Designing a Minibinder Against a Bacterial ABM Domain-Containing Protein

A leucine at the end of a helix, beside two acidic residues, marks the site on our target, a bacterial ABM domain-containing protein. Every structure and outcome here is computed, and none comes from an experiment.

Target sequence: MRIIRVSYTVQQDYVDTNKRNIEKVMNDLRELNHPGMKYASFLEPDGKTFMHFAMYPDEQTLQILNNLPSFITFRKALKESMPEVPPKSVDLSLVASAYELWPGLKID

Starting 84-residue minibinder: MTRRERRLRLLRAIARNMAKNLAKSREFRAHVKASGGDPAAGFESYLAANLSEERQRSFVRPFGPAYETLLANLQAYRAEILSQ

Here is the predicted structure of the unmutated complex.
């Protein structure tokens, strides 16, 4: 299991572009419809700090995302935009879940 | 184009990128050299060494026909993999 939180702050004039790039990634993820992938993007109240939250049942599911062309494009464009606060990734450990995270999927 | 065809095209693009990144991986290159120098067979033995059978199926199965694209692209990188 991999659980990843990524936070970054973009320049104000990049906010709309970043949202569009995220939507392209989300469209591709919906098309893949991978049973184990959980991925969401959130915006903080300042309107320019993004938080992405992801859960993967295994490393291989994470590698599917890392090799997705729209995700590679998104990350390259974000880096080139010179964000006010660069992306910082944090690996999380599951403390508990009220519900089964992957119903019907066997997780090691 | 149908949803199935779009999904397959996307999986093939993922497979090409994965092969490119594996060809750059020091760990994978070392494994291929140690296992006879065939990148496609080396990849399958790499999975077998690092994943349970269930996890191997869970990795390979979503690719469907795109799995052959992954193996073919790894073979195309053979010279690079073996030169390092």
């Amino acid at each position: 299991m991999r659980i990843i939180r990524v936070s970054y702050t973009v320049q104000q004039d990049y906010v709309d572009t970043n949202k569009r790039n995220i939507e392209k990634v989300m469209n591709d993820l919906r098309e893949l419809n991978h049973p184990g992938m959980k991925y969401a993007s959130f915006l903080e109240p300042d309107g320019k700090t993004f938080m992405h939250f992801a859960m993967y049942p295994d490393e291989q599911t994470l590698q599917i995302l890392n090799n997705l062309p729209s995700f590679i494009t998104f990350r390259k464009a974000l880096k080139e935009s010179m964000p006010e606060v660069p992306p910082k990734s944090v690996d999380l450990s599951l403390v508990a879940s009220a519900y089964e995270l992957w119903p019907g999927l066997k997780i090691d | 184009m149908t949803r199935r065809e779009r999904r397959l095209r996307l999986l093939r693009a993922i497979a090409r990128n994965m092969a490119k990144n594996l060809a750059k991986s020091r760990e994978f290159r070392a494994h291929v050299k140690a296992s006879g120098g065939d990148p496609a067979a080396g990849f399958e033995s790499y999975l077998a060494a690092n994943l349970s059978e269930e996890r191997q199926r869970s990795f390979v199965r979503p690719f469907g026909p795109a799995y052959e694209t992954l193996l073919a692209n790894l073979q195309a990188y053979r010279a690079e993999i073996l030169s390092q």

That leucine is target L32, and the binder's helix 1 runs across it toward target N67. Helix 4 and the loop before it reach target H34, Q60 and D108. Each candidate makes substitutions in the binder and is compared with the parent sequence, the best design so far.

1. Helix 3 residues E44 and N50 make no steady target contact. If built, would a candidate with E44→K and N50→Q outbind the parent sequence? Result: Most likely, by prediction, and both are kept. Q50 hydrogen-bonds to target Q60, and binder S52 gains a backbone bond to target D108. K44 has no steady partner, so glutamine's longer reach is a plausible cause, though it is not tested alone.

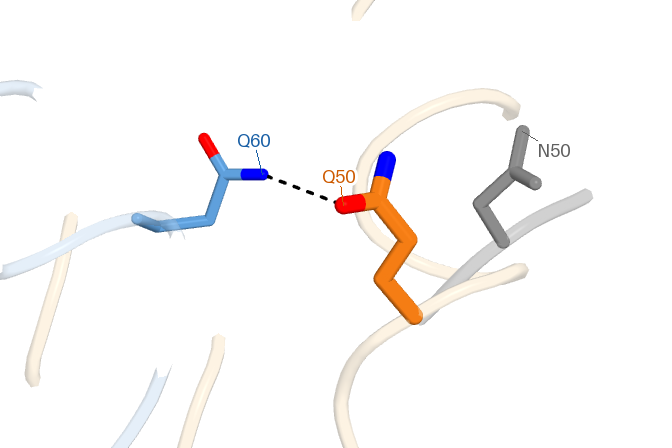
N50→Q beside target Q60, with the old side chain gray, the new one orange and the target blue. Only one of the repeated predictions is pictured each time, with dashes for its possible hydrogen bonds; only those that persist from model to model count as bonds in the text.

2. In helix 1, I14 rests against target L32, I64, N67 and L68, while N17 hydrogen-bonds to the N67 backbone. Do I14→Y and N17→V damage binding? Result: They do; predicted binding suffers greatly. No reliable pose emerges. Tyrosine may be too bulky for this hydrophobic patch, and valine's side chain cannot hydrogen-bond.

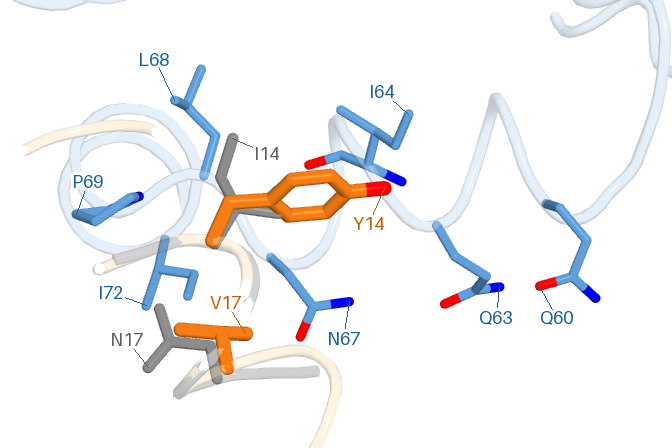
I14→Y and N17→V laid onto the parent sequence's pose, near target I64, N67 and L68.

3. Loop residue L51 lies against target D58 and Q60, and F63 in helix 4 meets target I64. Is a candidate with L51→R and F63→I a worse binder? Result: Yes, it is predicted to be far worse. Neither new residue holds a contact, the binder shifts, and its S52 releases target D108. The two hydrophobic side chains probably help seat this flank.

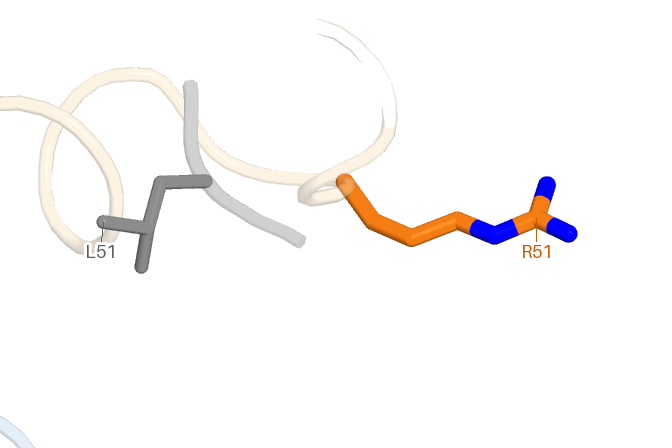
L51→R, with the old binder laid onto the new pose.

4. S58 in helix 4 only grazes target H34 and L105. Does S58→E compromise recognition of the target? Result: No, modelled recognition improves, and E58 joins the parent sequence. It merely brushes target L105, so contacts do not explain the gain. Glutamate may support the helix better than serine does.

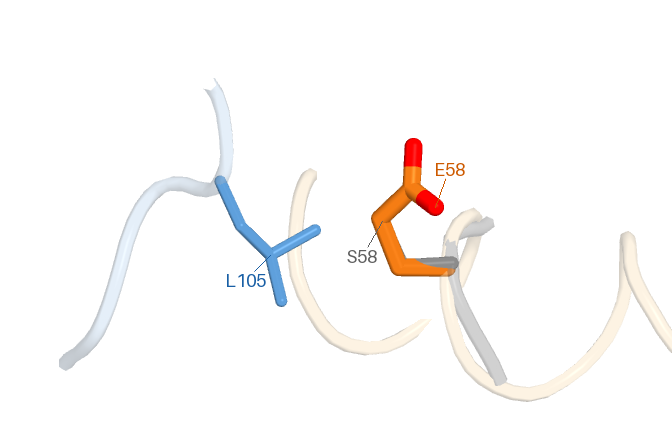
S58→E beside target L105.

5. L11 in helix 1 touches target L32, and P62 in helix 4 touches target H34. Would a candidate with L11→F and P62→F beat the parent sequence? Result: Most likely; predicted binding improves, and both carry forward. F11 stays on target L32, while F62 spans target L32, H34 and I64. Wider hydrophobic coverage may help, as may removing a proline from a helix.

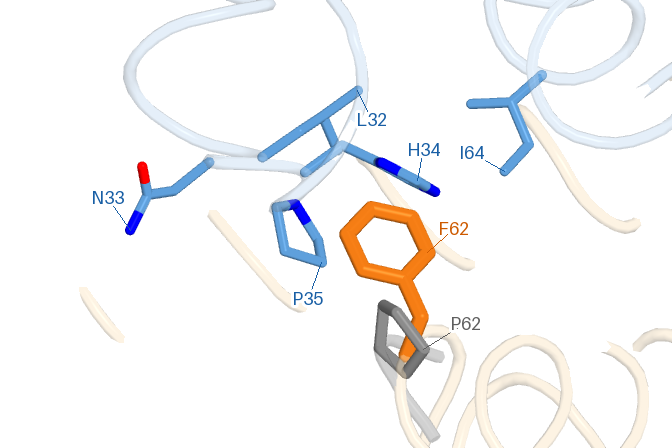
P62→F among target L32, H34 and I64.

6. Those phenylalanines now share target L32, with F62 also covering target H34 and I64. Do F11→Y and F62→V damage binding? Result: They don't; computed binding improves, and both are adopted. Y11 keeps its packing and adds a hydrogen bond to the target L32 backbone, while V62 settles against target H34 and P35. The new hydroxyl, a neater fit for valine, or both could be responsible.

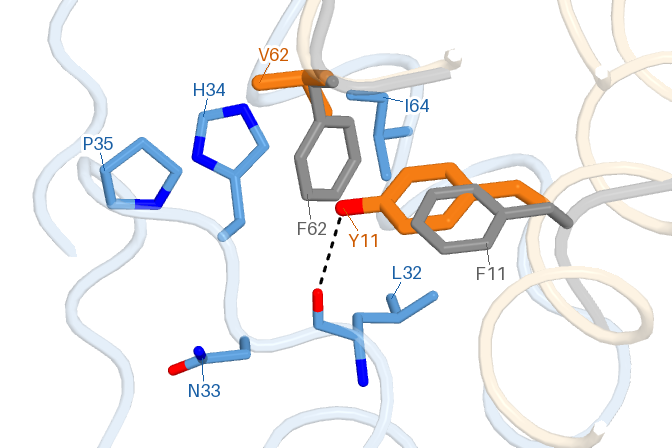
F11→Y and F62→V around target L32, H34 and P35.

7. Loop residue S52 hydrogen-bonds to target D108. R55 in helix 4 forms a salt bridge with target D58, bonds to the K106 backbone and leans on P57 and D108. Is a candidate with S52→G and R55→V worse? Result: Yes, far worse in the prediction. Of these interactions, only packing between V55 and target D58 is left. This acidic patch apparently needs polar partners, and glycine may also loosen the loop.

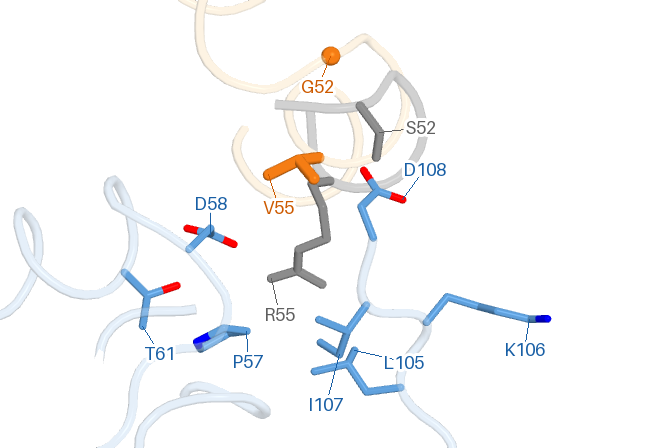
S52→G and R55→V near target D58, K106 and D108.

8. M18 in helix 1 contacts target Q63 and I64 and makes a backbone bond to N67, while E54 in helix 4 touches target K106. Do M18→Y and E54→I compromise recognition? Result: No, predicted recognition is about the same, and the parent sequence stays. Y18 trades target I64 for a hydrogen bond to Q60, retaining Q63 and N67, and I54 still meets target K106. Gains and losses may cancel.

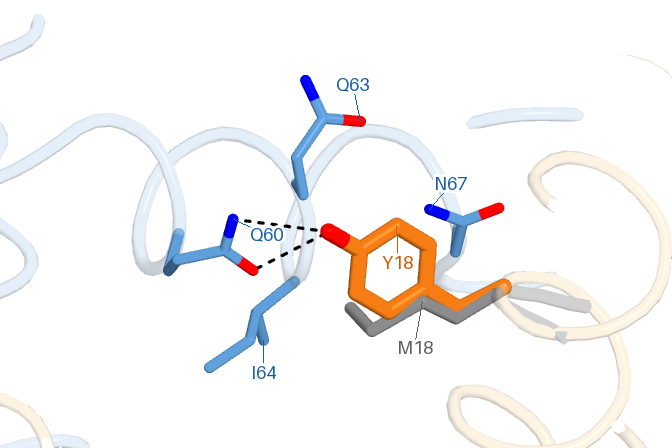
M18→Y among target Q60, Q63, I64 and N67.

9. L10 in helix 1 nestles against target D28, E31 and L32, while binder E58 skims target P35 and L105. Would L10→Y with E58→L bind better? Result: Probably not; it is predicted to fall far short. Y10 adds a hydrogen bond to target D28 and L58 packs against target L105, but binder S52 and R55 each lose an interaction with target D108. Those distant losses may outweigh the local gains.

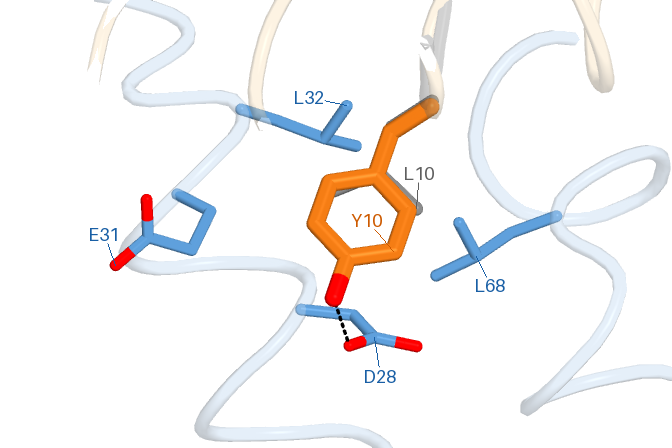
L10→Y beside target D28, E31 and L32.

10. R7 in helix 1 lies on target L32 and bonds to its backbone, while L51 touches target D58 and Q60. Do R7→K and L51→R damage binding? Result: They do; modelled binding suffers. K7 keeps the packing without the bond, perhaps because lysine is shorter. R51 retains its partners and even hydrogen-bonds to target Q60, yet either substitution could carry the cost.

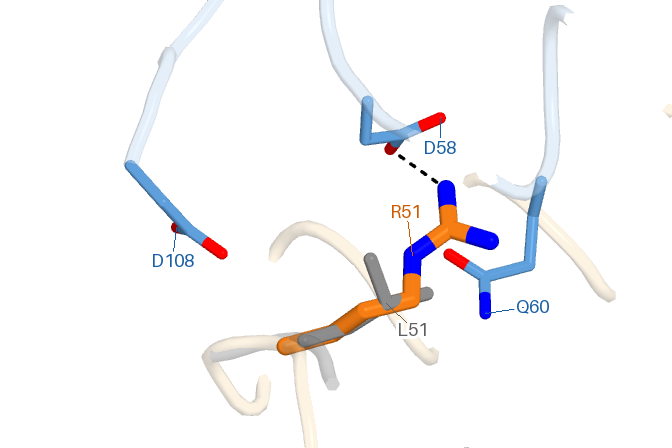
L51→R near target D58, Q60 and D108.

11. Binder E58 has only glancing contact with target P35 and L105. Is the E58→P candidate a worse binder? Result: Yes, it is computed to be worse. P58 has no steady target partner. With so little contact to lose, the likelier cause is proline disturbing helix 4, since it lacks a backbone amide hydrogen.

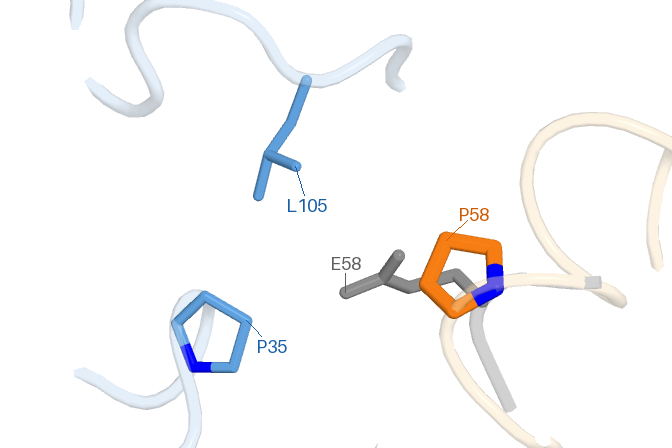
E58→P near target P35 and L105.

12. Binder R7 and Y11 both press on target L32 and hydrogen-bond to its backbone. Do R7→M and Y11→Q compromise recognition? Result: Yes, predicted recognition is severely compromised. M7 still packs there, Q11 hardly reaches, and both bonds vanish. The end of this target helix seems to favor hydrogen-bond donors that also cover the leucine.

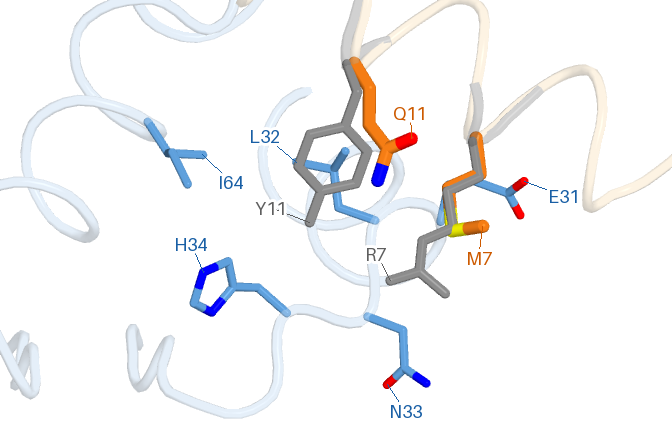
R7→M and Y11→Q around target E31, L32 and H34.

13. Early in helix 1, R3 brushes target E31 and R6 forms a salt bridge with it. Would a candidate with R3→E and R6→Y beat the parent sequence? Result: Probably not; its expected binding is much poorer. E3 has no steady contact, Y6 meets target I107, and the pose shifts, with binder M18 leaving target Q63 and I64. Losing positive charge beside target E31 plausibly unseats the helix.

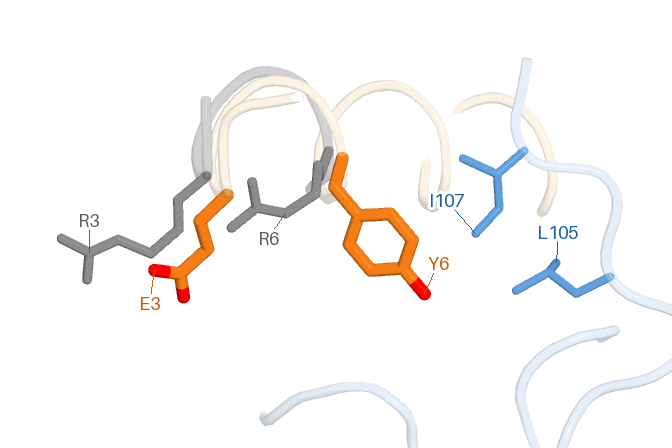
R3→E and R6→Y with target L105 and I107, the old binder laid onto the new pose.

14. Binder L10 covers target D28, E31 and L32, and Y11 packs and bonds at target L32. Do L10→V and Y11→E damage binding? Result: They do, heavily, in the model. V10 only skims target D28 and L68, and E11 keeps the packing but loses the bond. Valine is probably too short, and glutamate brings negative charge toward an acidic surface.

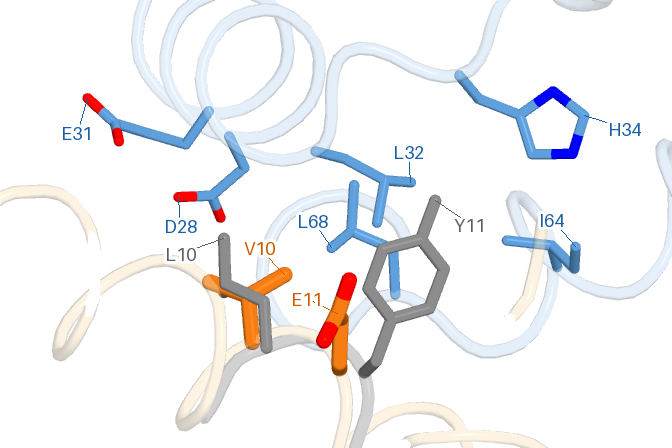
L10→V and Y11→E near target D28, E31 and L32.

15. In helix 1, R3 grazes target E31 and N21 hydrogen-bonds to target N67. Is a candidate with R3→W and N21→Q worse? Result: No, it is predicted to be roughly equivalent, and is not adopted. W3 and Q21 make only faint contact with the same partners, suggesting that neither the charge of R3 nor the bond from N21 is essential.

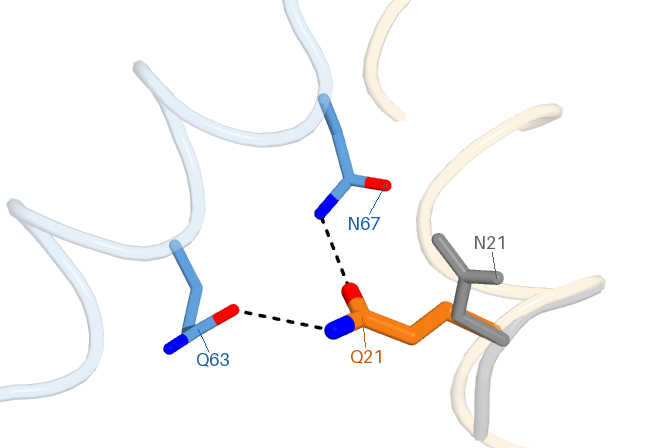
N21→Q beside target Q63 and N67.

16. A13 in helix 1 touches target P69, and loop residue L51 meets target D58 and Q60. Do A13→M and L51→V compromise recognition? Result: No, computed recognition is essentially unaffected, and the parent sequence stands. M13 remains on target P69, and V51 keeps only target D58. A smaller aliphatic residue seems tolerable in the loop, at least alongside M13.

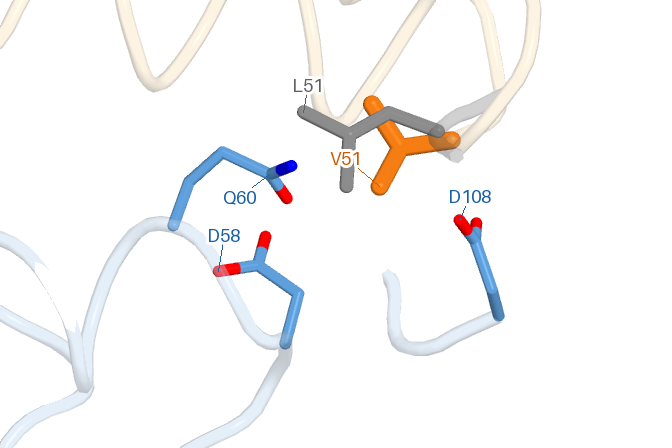
L51→V near target D58, Q60 and D108.

17. Binder Y11 hydrogen-bonds to the target L32 backbone, and N21 to target N67. Would Y11→H with N21→S bind better? Result: Probably not; it falls short in the prediction. H11 packs without bonding, and S21 scarcely reaches its partner. Since candidate 15 tolerates losing the N21 bond, suspicion falls on histidine's shorter reach.

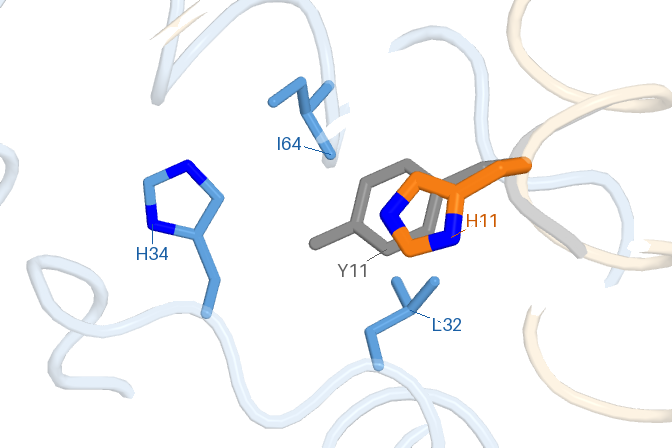
Y11→H beside target L32, H34 and I64.

18. Binder L51 rests on target D58 and Q60, while R55 pairs its charge with that same aspartate. Do L51→N and R55→D damage binding? Result: They do; predicted binding drops sharply. N51 makes little contact, D55 sits close to target D58, and binder S52 loses its bonds to target D108. Repulsion in place of a salt bridge probably contributes.

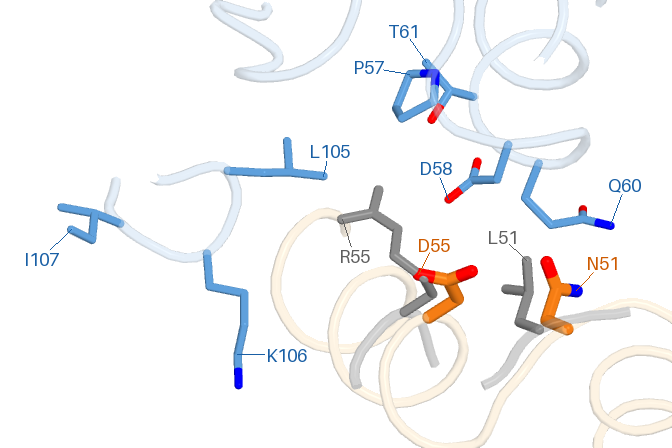
L51→N and R55→D near target P57, D58, Q60 and K106.

19. Consider binder L51 alone, against target D58 and Q60. Is the L51→Y candidate worse? Result: Yes, its modelled binding is far worse. Y51 keeps both partners and bonds to the target Q60 backbone, but binder L47 and Q50 lose target Q60, and R55 leaves target P57. The ring seems to crowd out its neighbors' interactions.

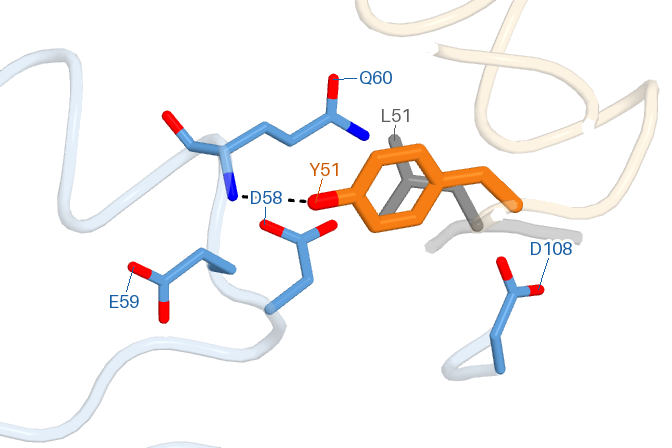
L51→Y beside target D58, E59 and Q60.

The best design overall is candidate 6, predicted to bind far better than the start. It carries L11→Y, E44→K, N50→Q, S58→E and P62→V.

Final sequence: MTRRERRLRLYRAIARNMAKNLAKSREFRAHVKASGGDPAAGFKSYLAAQLSEERQREFVRVFGPAYETLLANLQAYRAEILSQ

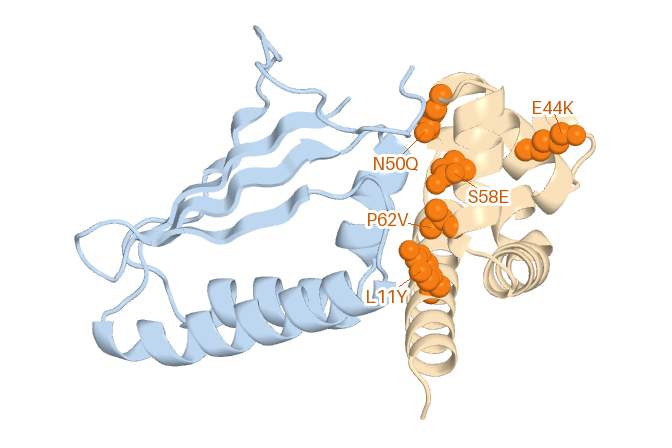
The final complex, with the target pale blue, the binder pale orange and side chains that differ from the start as orange spheres.

What, then, does this target want? Along binder helix 1, the predictions favor aliphatic L10 and I14 against target L32, with R7 and Y11 hydrogen-bonding to its backbone. They also favor a positive R6 opposite target E31 and an amide, N17, at the target N67 backbone.

On the other flank, they favor Q50 reaching target Q60, a modest aliphatic residue at 51, S52 bonding to target D108, and R55 pairing with target D58. Glutamate suits binder position 58, while V62 and F63 supply hydrophobic contact near target H34 and I64. Binder positions 3, 13, 18, 21 and 54 appear more forgiving, though most substitutions come in pairs, so individual roles remain inferences.

The predictions argue against acidic residues at binder positions 11 and 55, proline at 58, and tyrosine at 51 or, less certainly, at 10 and 14. An added hydrogen bond is no assurance of better predicted binding when other contacts give way.